Editing a minibinder against SarZ

The target is the bacterial HTH-type transcriptional regulator SarZ.

Target sequence: MTESKNENYLRLDNQVCFALYSASNAMSRAYQPLLKELDLTYLQYIVMMVLWEKQAMNVKELGKMTHLDSGTLTPLLKRLETKGYVNRRRSPEDERIRIISVTDLGVELREQAELIPKKMMGLSKMTVDELTNLKAECEQLLTNLVK

Starting binder sequence: SAEEDAARIRRELQVVSRALIRGRKEGKISSAEAQSIFAELRQNAELARRSDRPARRRIATHAVERARARMRRLGVGSPETFRALRRLERVLRQ

The two are predicted to dock like this:
């Protein structure tokens, strides 16, 4: 019986990476209807959450906080600017530094987004403790894998 | 109460912001136009709230009329949007 167990270790059912991949995709899809009225994609929403908390910040620090490289972040910020949610400008003190700030319309989205975490918790059908444990395990994995 | 009025103002501004976002998505207004309309309305609503009653009433009426006129001219907003602007003016004029 032990031998047949070992023969199944490559099955998708046994793969943590597939579970994370599947759950992440399902989470992104669940956010879509909630974010539609705000005209935000899931990744744009993550970036906006950082900007709502920090108010204004340089692009380099924003990339660090969101775990996004410049190849992903730069086009994303351009789309947010085109939507009227952020402004991008060069720092007056050092033109090599790009500063991102939130517009009045972008700030208004924060007020409308305040209910999204509670709605997602309800959709998950998981307790606060279960979600807290899940978050901690994901953060541990991230820390172990990121150099 | 002041807390209830703040909540009513937020609800009406949400209706207006959603109309502006929709208008931009539909290509009826630019992002600059949406930003300008919303920023002007919000800033004047804040100014009205810290003004004495005669000034508050003038600022509120002017701000709402200007937002209404700009949105109508650009073809943005629904009947609910314009009802929200009327409710906003009412709360601010108190």
């Amino acid at each position: 019986m032990t031998e047949s167990k070992n023969e199944n270790y490559l099955r998708l059912d046994n793969q943590v990476c597939f579970a994370l991949y599947s759950a992440s995709n399902a989470m992104s899809r669940a956010y879509q209807p909630l974010l539609k009225e705000l005209d935000l994609t899931y990744l744009q929403y993550i970036v906006m959450m950082v900007l709502w908390e920090k108010q204004a910040m340089n692009v380099k620090e924003l990339g660090k906080m969101t775990h996004l490289d410049s190849g992903t972040l730069t086009p994303l910020l351009k789309r947010l600017e085109t939507k009227g949610y952020v402004n991008r400008r060069r720092s007056p003190e050092d033109e090599r530094i790009r500063i991102i700030s939130v517009t009045d319309l972008g700030v208004e989205l924060r007020e409308q987004a305040e209910l999204i975490p509670k709605k997602m918790m309800g959709l998950s059908k998981m307790t606060v403790d279960e979600l807290t444990n899940l978050k901690a395990e994901c953060e541990q994995l991230l820390t172990n894998l990121v150099k | 109460s002041a807390e209830e009025d703040a909540a009513r103002i937020r609800r009406e501004l949400q209706v207006v912001s959603r109309a502006l976002i929709r208008g931009r998505k539909e290509g009826k207004i630019s992002s600059a136009e949406a930003q300008s309309i919303f920023a002007e309305l919000r800033q004047n609503a804040e100014l009205a709230r810290r003004s004495d009653r005669p000034a508050r009433r003038r600022i509120a009426t002017h701000a709402v009329e200007r937002a209404r006129a700009r949105m109508r001219r650009l073809g943005v907003g629904s009947p609910e949007t314009f009802r929200a602007l009327r409710r906003l003016e009412r709360v601010l004029r108190q």

All structures and changes in binding here come from a computational model, not from measurement.

Round 1. Does A34E push the binder's affinity up or down? Prediction: far down. Ala34, in the binder's second helix, only grazes the target's Leu105, and with glutamate there the model cannot place the binder reliably. A longer, charged side chain probably fits poorly beside that leucine. The starting design remains the reference, the best so far, on which each edit is made.

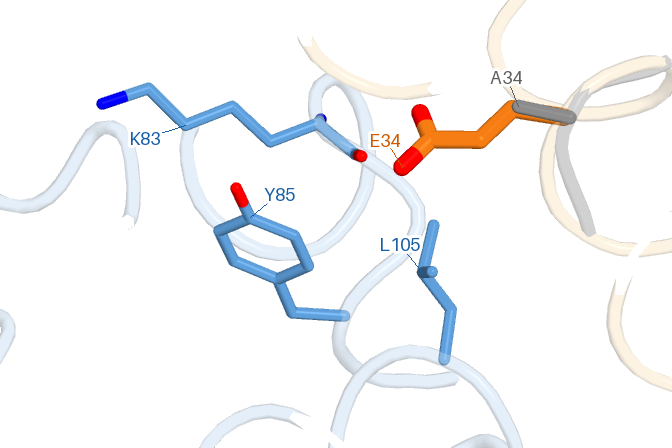
A34E laid onto the reference pose near target Lys83, Tyr85 and Leu105, with the old side chain gray, the new one orange and target residues blue. The close-ups each come from a single predicted structure, whose polar contacts are dashed; the discussion ignores those that don't recur across predictions.

Round 2. Is Q14T with I21L an upgrade over the reference? Prediction: no, a downgrade. In the binder's first helix, Gln14 rests against the target's Gln112, while Ile21 lightly brushes the target's Glu37, Asp39, Tyr85 and Leu109. The variant's placement is uncertain. Threonine shortens one side chain and leucine moves the branch point of the other, and either could be responsible.

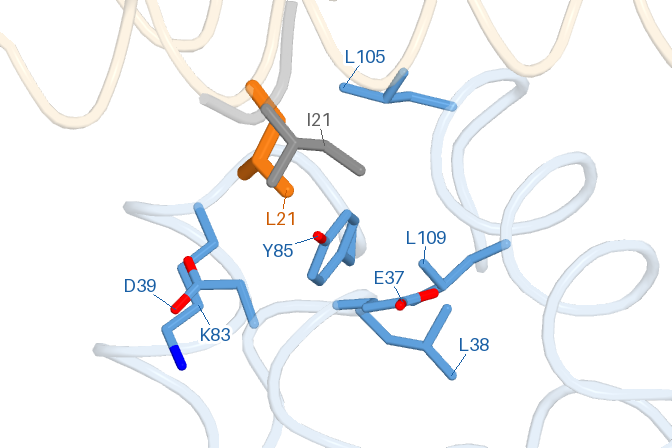
I21L among target Glu37, Leu38, Asp39, Tyr85, Leu105 and Leu109.

Round 3. After R24M, does binding go down? Prediction: yes, it falls. Arg24, in the binder's first helix, forms a salt bridge with Asp39 in a target loop, lies against the target's Lys83 and hydrogen-bonds to that lysine's backbone. Methionine is long and flexible but has neither the charge nor the hydrogen-bond donors, which may be why no dependable pose emerges.

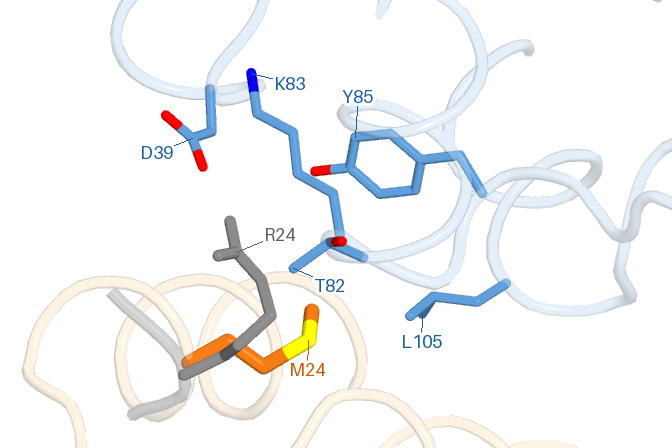
R24M near target Asp39, Thr82, Lys83 and Tyr85.

Round 4. Would a variant with Q14K and Q43N be preferred over the reference? Prediction: yes, it binds better. The binder's Lys14 keeps the contact that glutamine made with the target's Gln112. In the binder's second helix, the shorter Asn43 gives up a hydrogen bond to the target's Asp104 and now only skims it. The contacts do not explain the gain. A positive charge near the target's Glu108 and Glu111 might help, but neither edit can take the credit alone. Both enter the reference.

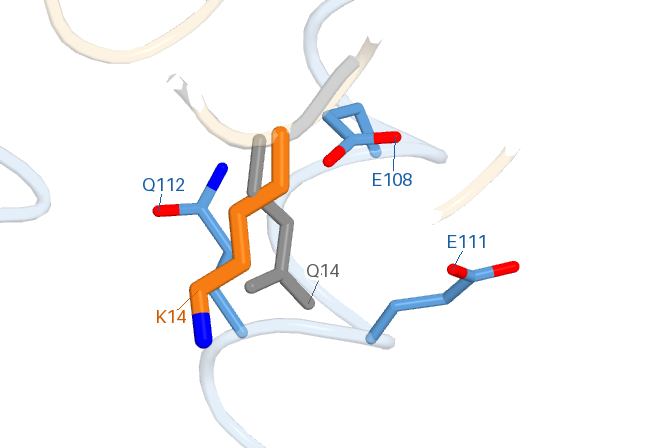
Q14K near target Glu108, Glu111 and Gln112.

Round 5. Which way does Q35N move affinity? Prediction: up. Gln35, in the binder's second helix, leans on the target's loop residues Gly84 and Thr103. Asparagine, one carbon shorter, hydrogen-bonds to Thr103 and to the backbone of the target's Gly84 and Leu105, and also nestles against Leu105. The shorter reach seems to set the same amide group where its partners lie. Q35N is carried forward.

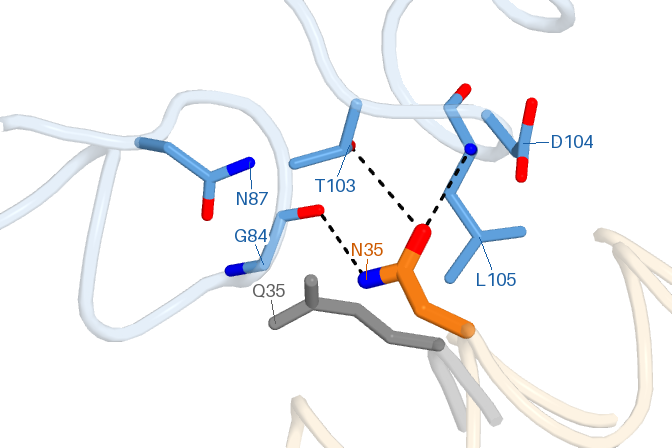
Q35N beside target Gly84, Thr103, Asp104 and Leu105.

Round 6. Does K14E improve on the reference? Prediction: no, it is a large step down. The binder's Lys14 lies against the target's Gln112, and with glutamate in its place the model finds no convincing arrangement. The edit reverses the charge near the target's Glu108 and Glu111, so repulsion is a plausible cause.

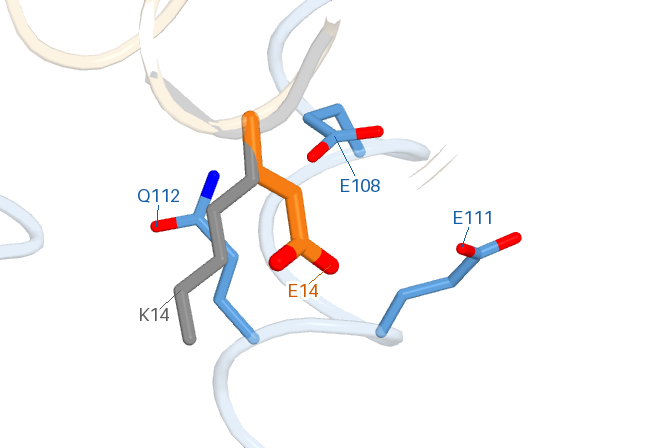
K14E laid onto the reference pose near target Glu108, Glu111 and Gln112.

Round 7. Does binding weaken after N35E? Prediction: yes, sharply. The binder's Asn35 hydrogen-bonds to the target's Gly84, Thr103 and Leu105, whereas the glutamate variant has no trustworthy pose. Glutamate is longer, cannot donate a hydrogen bond to a backbone carbonyl, and brings negative charge close to the target's Asp104. Any of these could count against it.

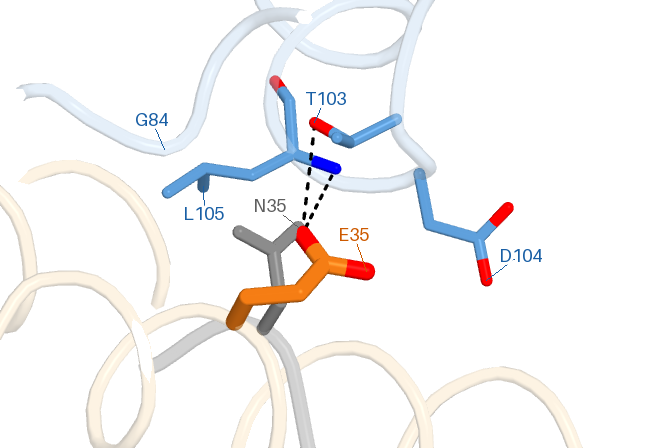
N35E beside target Gly84, Thr103, Asp104 and Leu105.

Round 8. Would N35H with F38M engage the target better than the reference does? Prediction: no, the reference binds far better. Histidine puts a ring in place of the binder's small, hydrogen-bonding Asn35. One helical turn along, methionine replaces Phe38, whose flat face covers the target's Asp104, Leu105 and Glu108. The binding geometry becomes uncertain, and the damage cannot be divided between the edits.

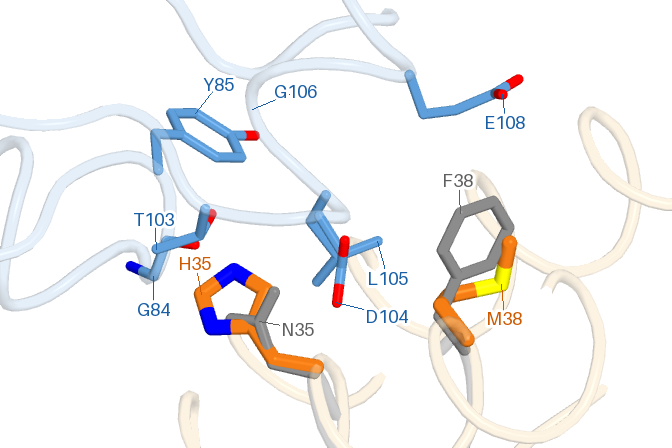
N35H and F38M laid onto the reference pose near target Gly84, Thr103, Asp104, Leu105 and Glu108.

Round 9. Does S31W raise or lower affinity? Prediction: it lowers it greatly. Ser31, near the start of the binder's second helix, makes only glancing contact with the target's stretch from Glu81 to Gly84. With tryptophan, the model cannot settle on a pose. Light contact need not mean spare room, and the bulky rings probably crowd this stretch.

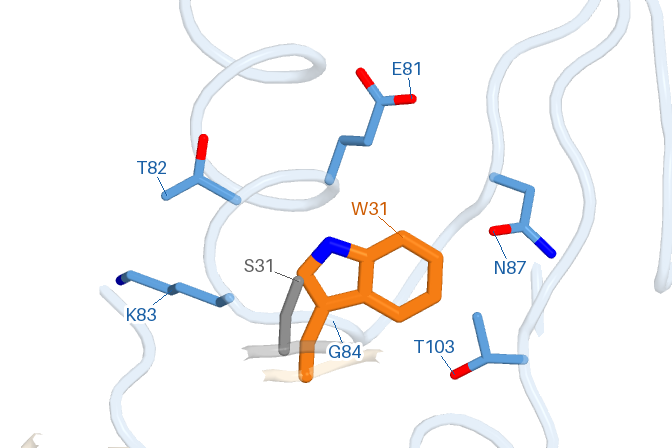
S31W near target Glu81, Thr82, Lys83 and Gly84.

Round 10. Is R18Y an upgrade? Prediction: no, a large downgrade. Arg18, in the binder's first helix, forms a salt bridge with the target's Glu37 and a hydrogen bond with its Gln112. Tyrosine touches both and still hydrogen-bonds to Gln112, but cannot pair charges. The binder's Ser17 also loses contact with the target's Glu108. Losing the positive charge over an acidic surface may matter, as may the stiffer shape.

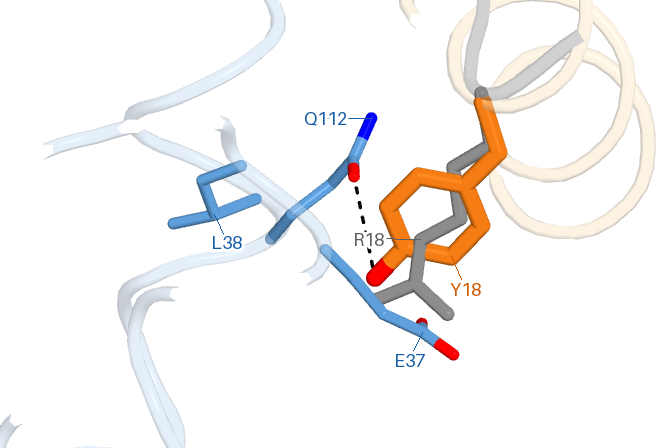
R18Y beside target Glu37, Leu38 and Gln112.

Round 11. After K14Y, does binding fall? Prediction: yes, it goes down. Tyrosine sits against the target's Gln112 much as the binder's lysine does, but farther along the helix the binder's Lys25 loses a salt bridge with the target's Asp39. Touching Gln112 is apparently not enough. Together with K14E, this suggests that positive charge is useful at position 14.

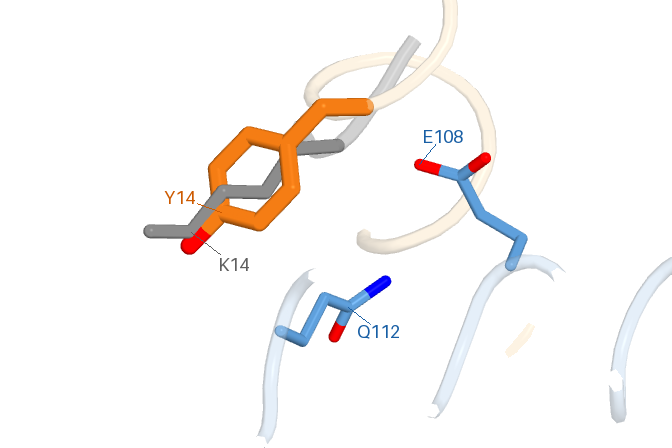
K14Y near target Glu108 and Gln112.

Round 12. Would R42Y be preferred over the reference? Prediction: no, the reference binds much better. Arg42, in the binder's second helix, lies along the target's Asp104 and forms a salt bridge with it. The tyrosine variant cannot be placed with confidence. A neutral ring is likely a poor substitute for a flexible, positive partner to that aspartate.

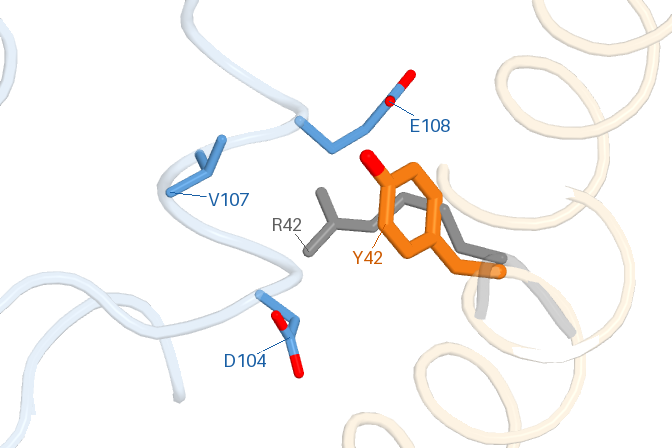
R42Y laid onto the reference pose near target Asp104, Val107 and Glu108.

Round 13. Do F38Y and R42L together send affinity up or down? Prediction: steeply down. Tyrosine adds a hydroxyl to the binder's ring over the target's Asp104, Leu105 and Glu108, while leucine removes the charge that pairs with Asp104. No reliable pose results. Since replacing Arg42 alone is already costly, this round says little about the hydroxyl.

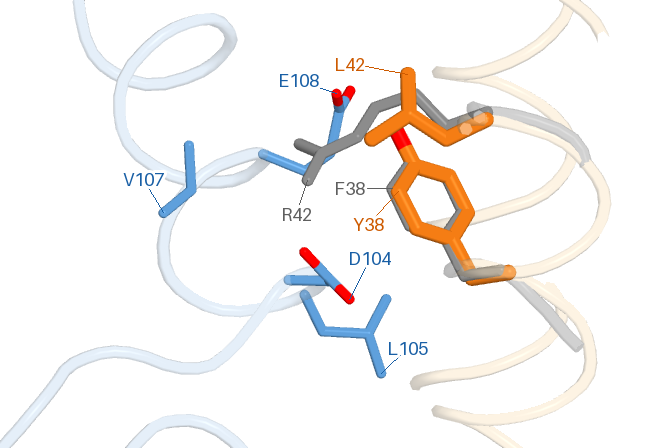
F38Y and R42L laid onto the reference pose near target Asp104, Leu105, Val107 and Glu108.

Round 14. Is K14S with N35Q a step up from the reference? Prediction: no, a step down. The binder's Ser14 still touches the target's Gln112 but carries no charge. Gln35 returns to resting on the target's Gly84 and Thr103, without asparagine's hydrogen bonds. The binder's Ser31 gains a hydrogen bond to the backbone of the target's Thr82, apparently too little to compensate. The result agrees with round 5, though K14S may contribute too.

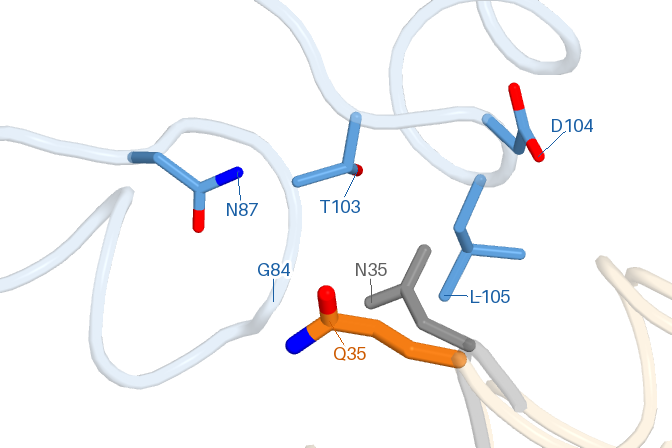
N35Q beside target Gly84, Thr103, Asp104 and Leu105.

Round 15. Does binding drop after S31G? Prediction: no, it rises greatly. Where serine only grazes the target, the binder's Gly31 makes a backbone-to-backbone hydrogen bond with the target's Thr82. The binder's Asn43 also gains a hydrogen bond to the target's Asp104. Meanwhile, the binder's first helix gives up Ser17's contact with Glu108, Arg18's salt bridge with Glu37 and Ile21's contact with Tyr85. Removing the side chain probably lets the second helix sit closer, which also fits the result with tryptophan. S31G joins the reference.

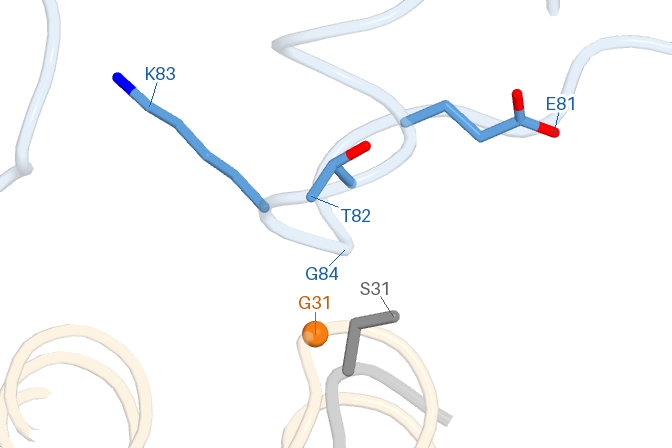
S31G beside target Glu81, Thr82, Lys83 and Gly84.

Round 16. Would I21E be favored over the reference for engaging the target? Prediction: no, the reference binds far better. The binder's Ile21 sits loosely among the target's Glu37, Leu38, Asp39, Tyr85 and Leu109, and the glutamate variant has no dependable placement. A carboxylate would face both acidic and hydrophobic neighbors here, a likely mismatch on each count.

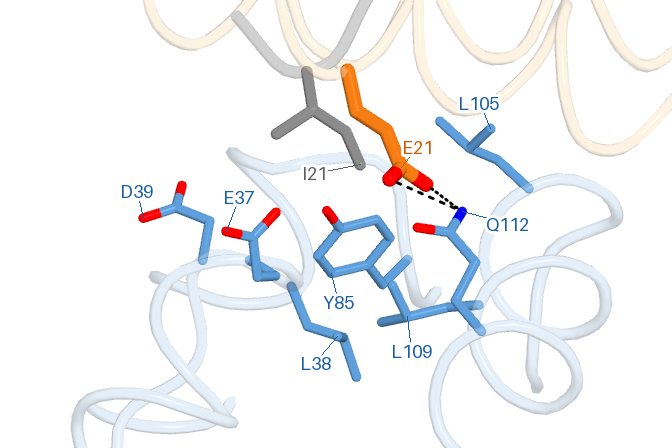
I21E among target Glu37, Leu38, Asp39, Tyr85 and Leu109.

Round 17. Does F38R move affinity up or down? Prediction: a long way down. The binder's Phe38 spans the target's Asp104, Leu105 and Glu108, and with arginine the pose becomes doubtful. Although two of these neighbors are acidic, the site seems to need a hydrophobic face against the leucine and the nearby side-chain carbons more than it needs an opposite charge.

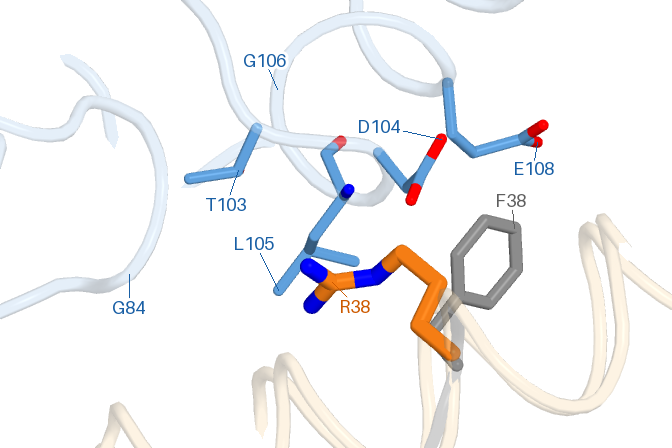
F38R laid onto the reference pose near target Asp104, Leu105 and Glu108.

The best design overall comes from round 15 and carries Q14K, S31G, Q35N and Q43N. It is predicted to bind far better than the starting design, with a confidently modelled interface.

Final binder sequence: SAEEDAARIRRELKVVSRALIRGRKEGKISGAEANSIFAELRNNAELARRSDRPARRRIATHAVERARARMRRLGVGSPETFRALRRLERVLRQ

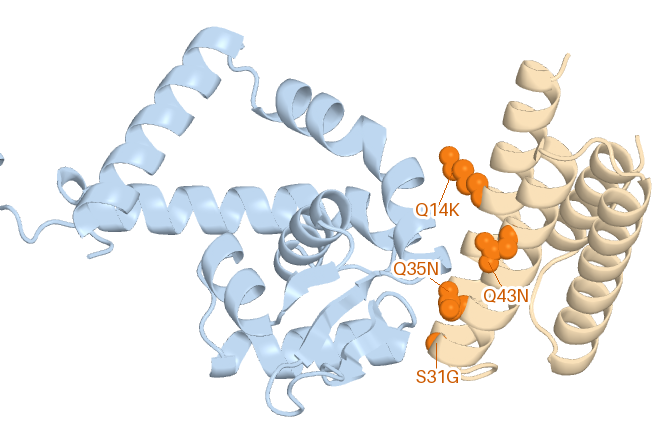
The whole final complex, with the target pale blue, the binder pale orange and the side chains that differ from the start shown as orange spheres.

Against this largely acidic face of SarZ, the predictions favor a close fit along the binder's second helix. Glycine at 31 lets the backbone meet the target's Thr82. Asparagine at 35 supplies a short amide that, in the final model, hydrogen-bonds to the target's Thr103 and the backbone of Asp104 and Leu105. Phenylalanine at 38 covers the surface around Leu105, and arginine at 42 pairs with Asp104. The binder's Asn43 also reaches Asp104, though its own contribution is never isolated.

Along the binder's first helix, the predictions favor long, positive side chains: lysine at 14 by the target's Gln112, arginine at 18 by its Glu37 and Gln112, and arginine at 24 paired with its Asp39. They also favor keeping isoleucine at 21 and alanine at 34, despite their light contacts.

The predictions weigh against glutamate at binder positions 14, 21, 34 and 35, bulk at 31, and neutral replacements for the positive residues at 14, 18, 24 and 42. Positive charge is no universal remedy, however, since position 38 fares much better in the model with its hydrophobic ring.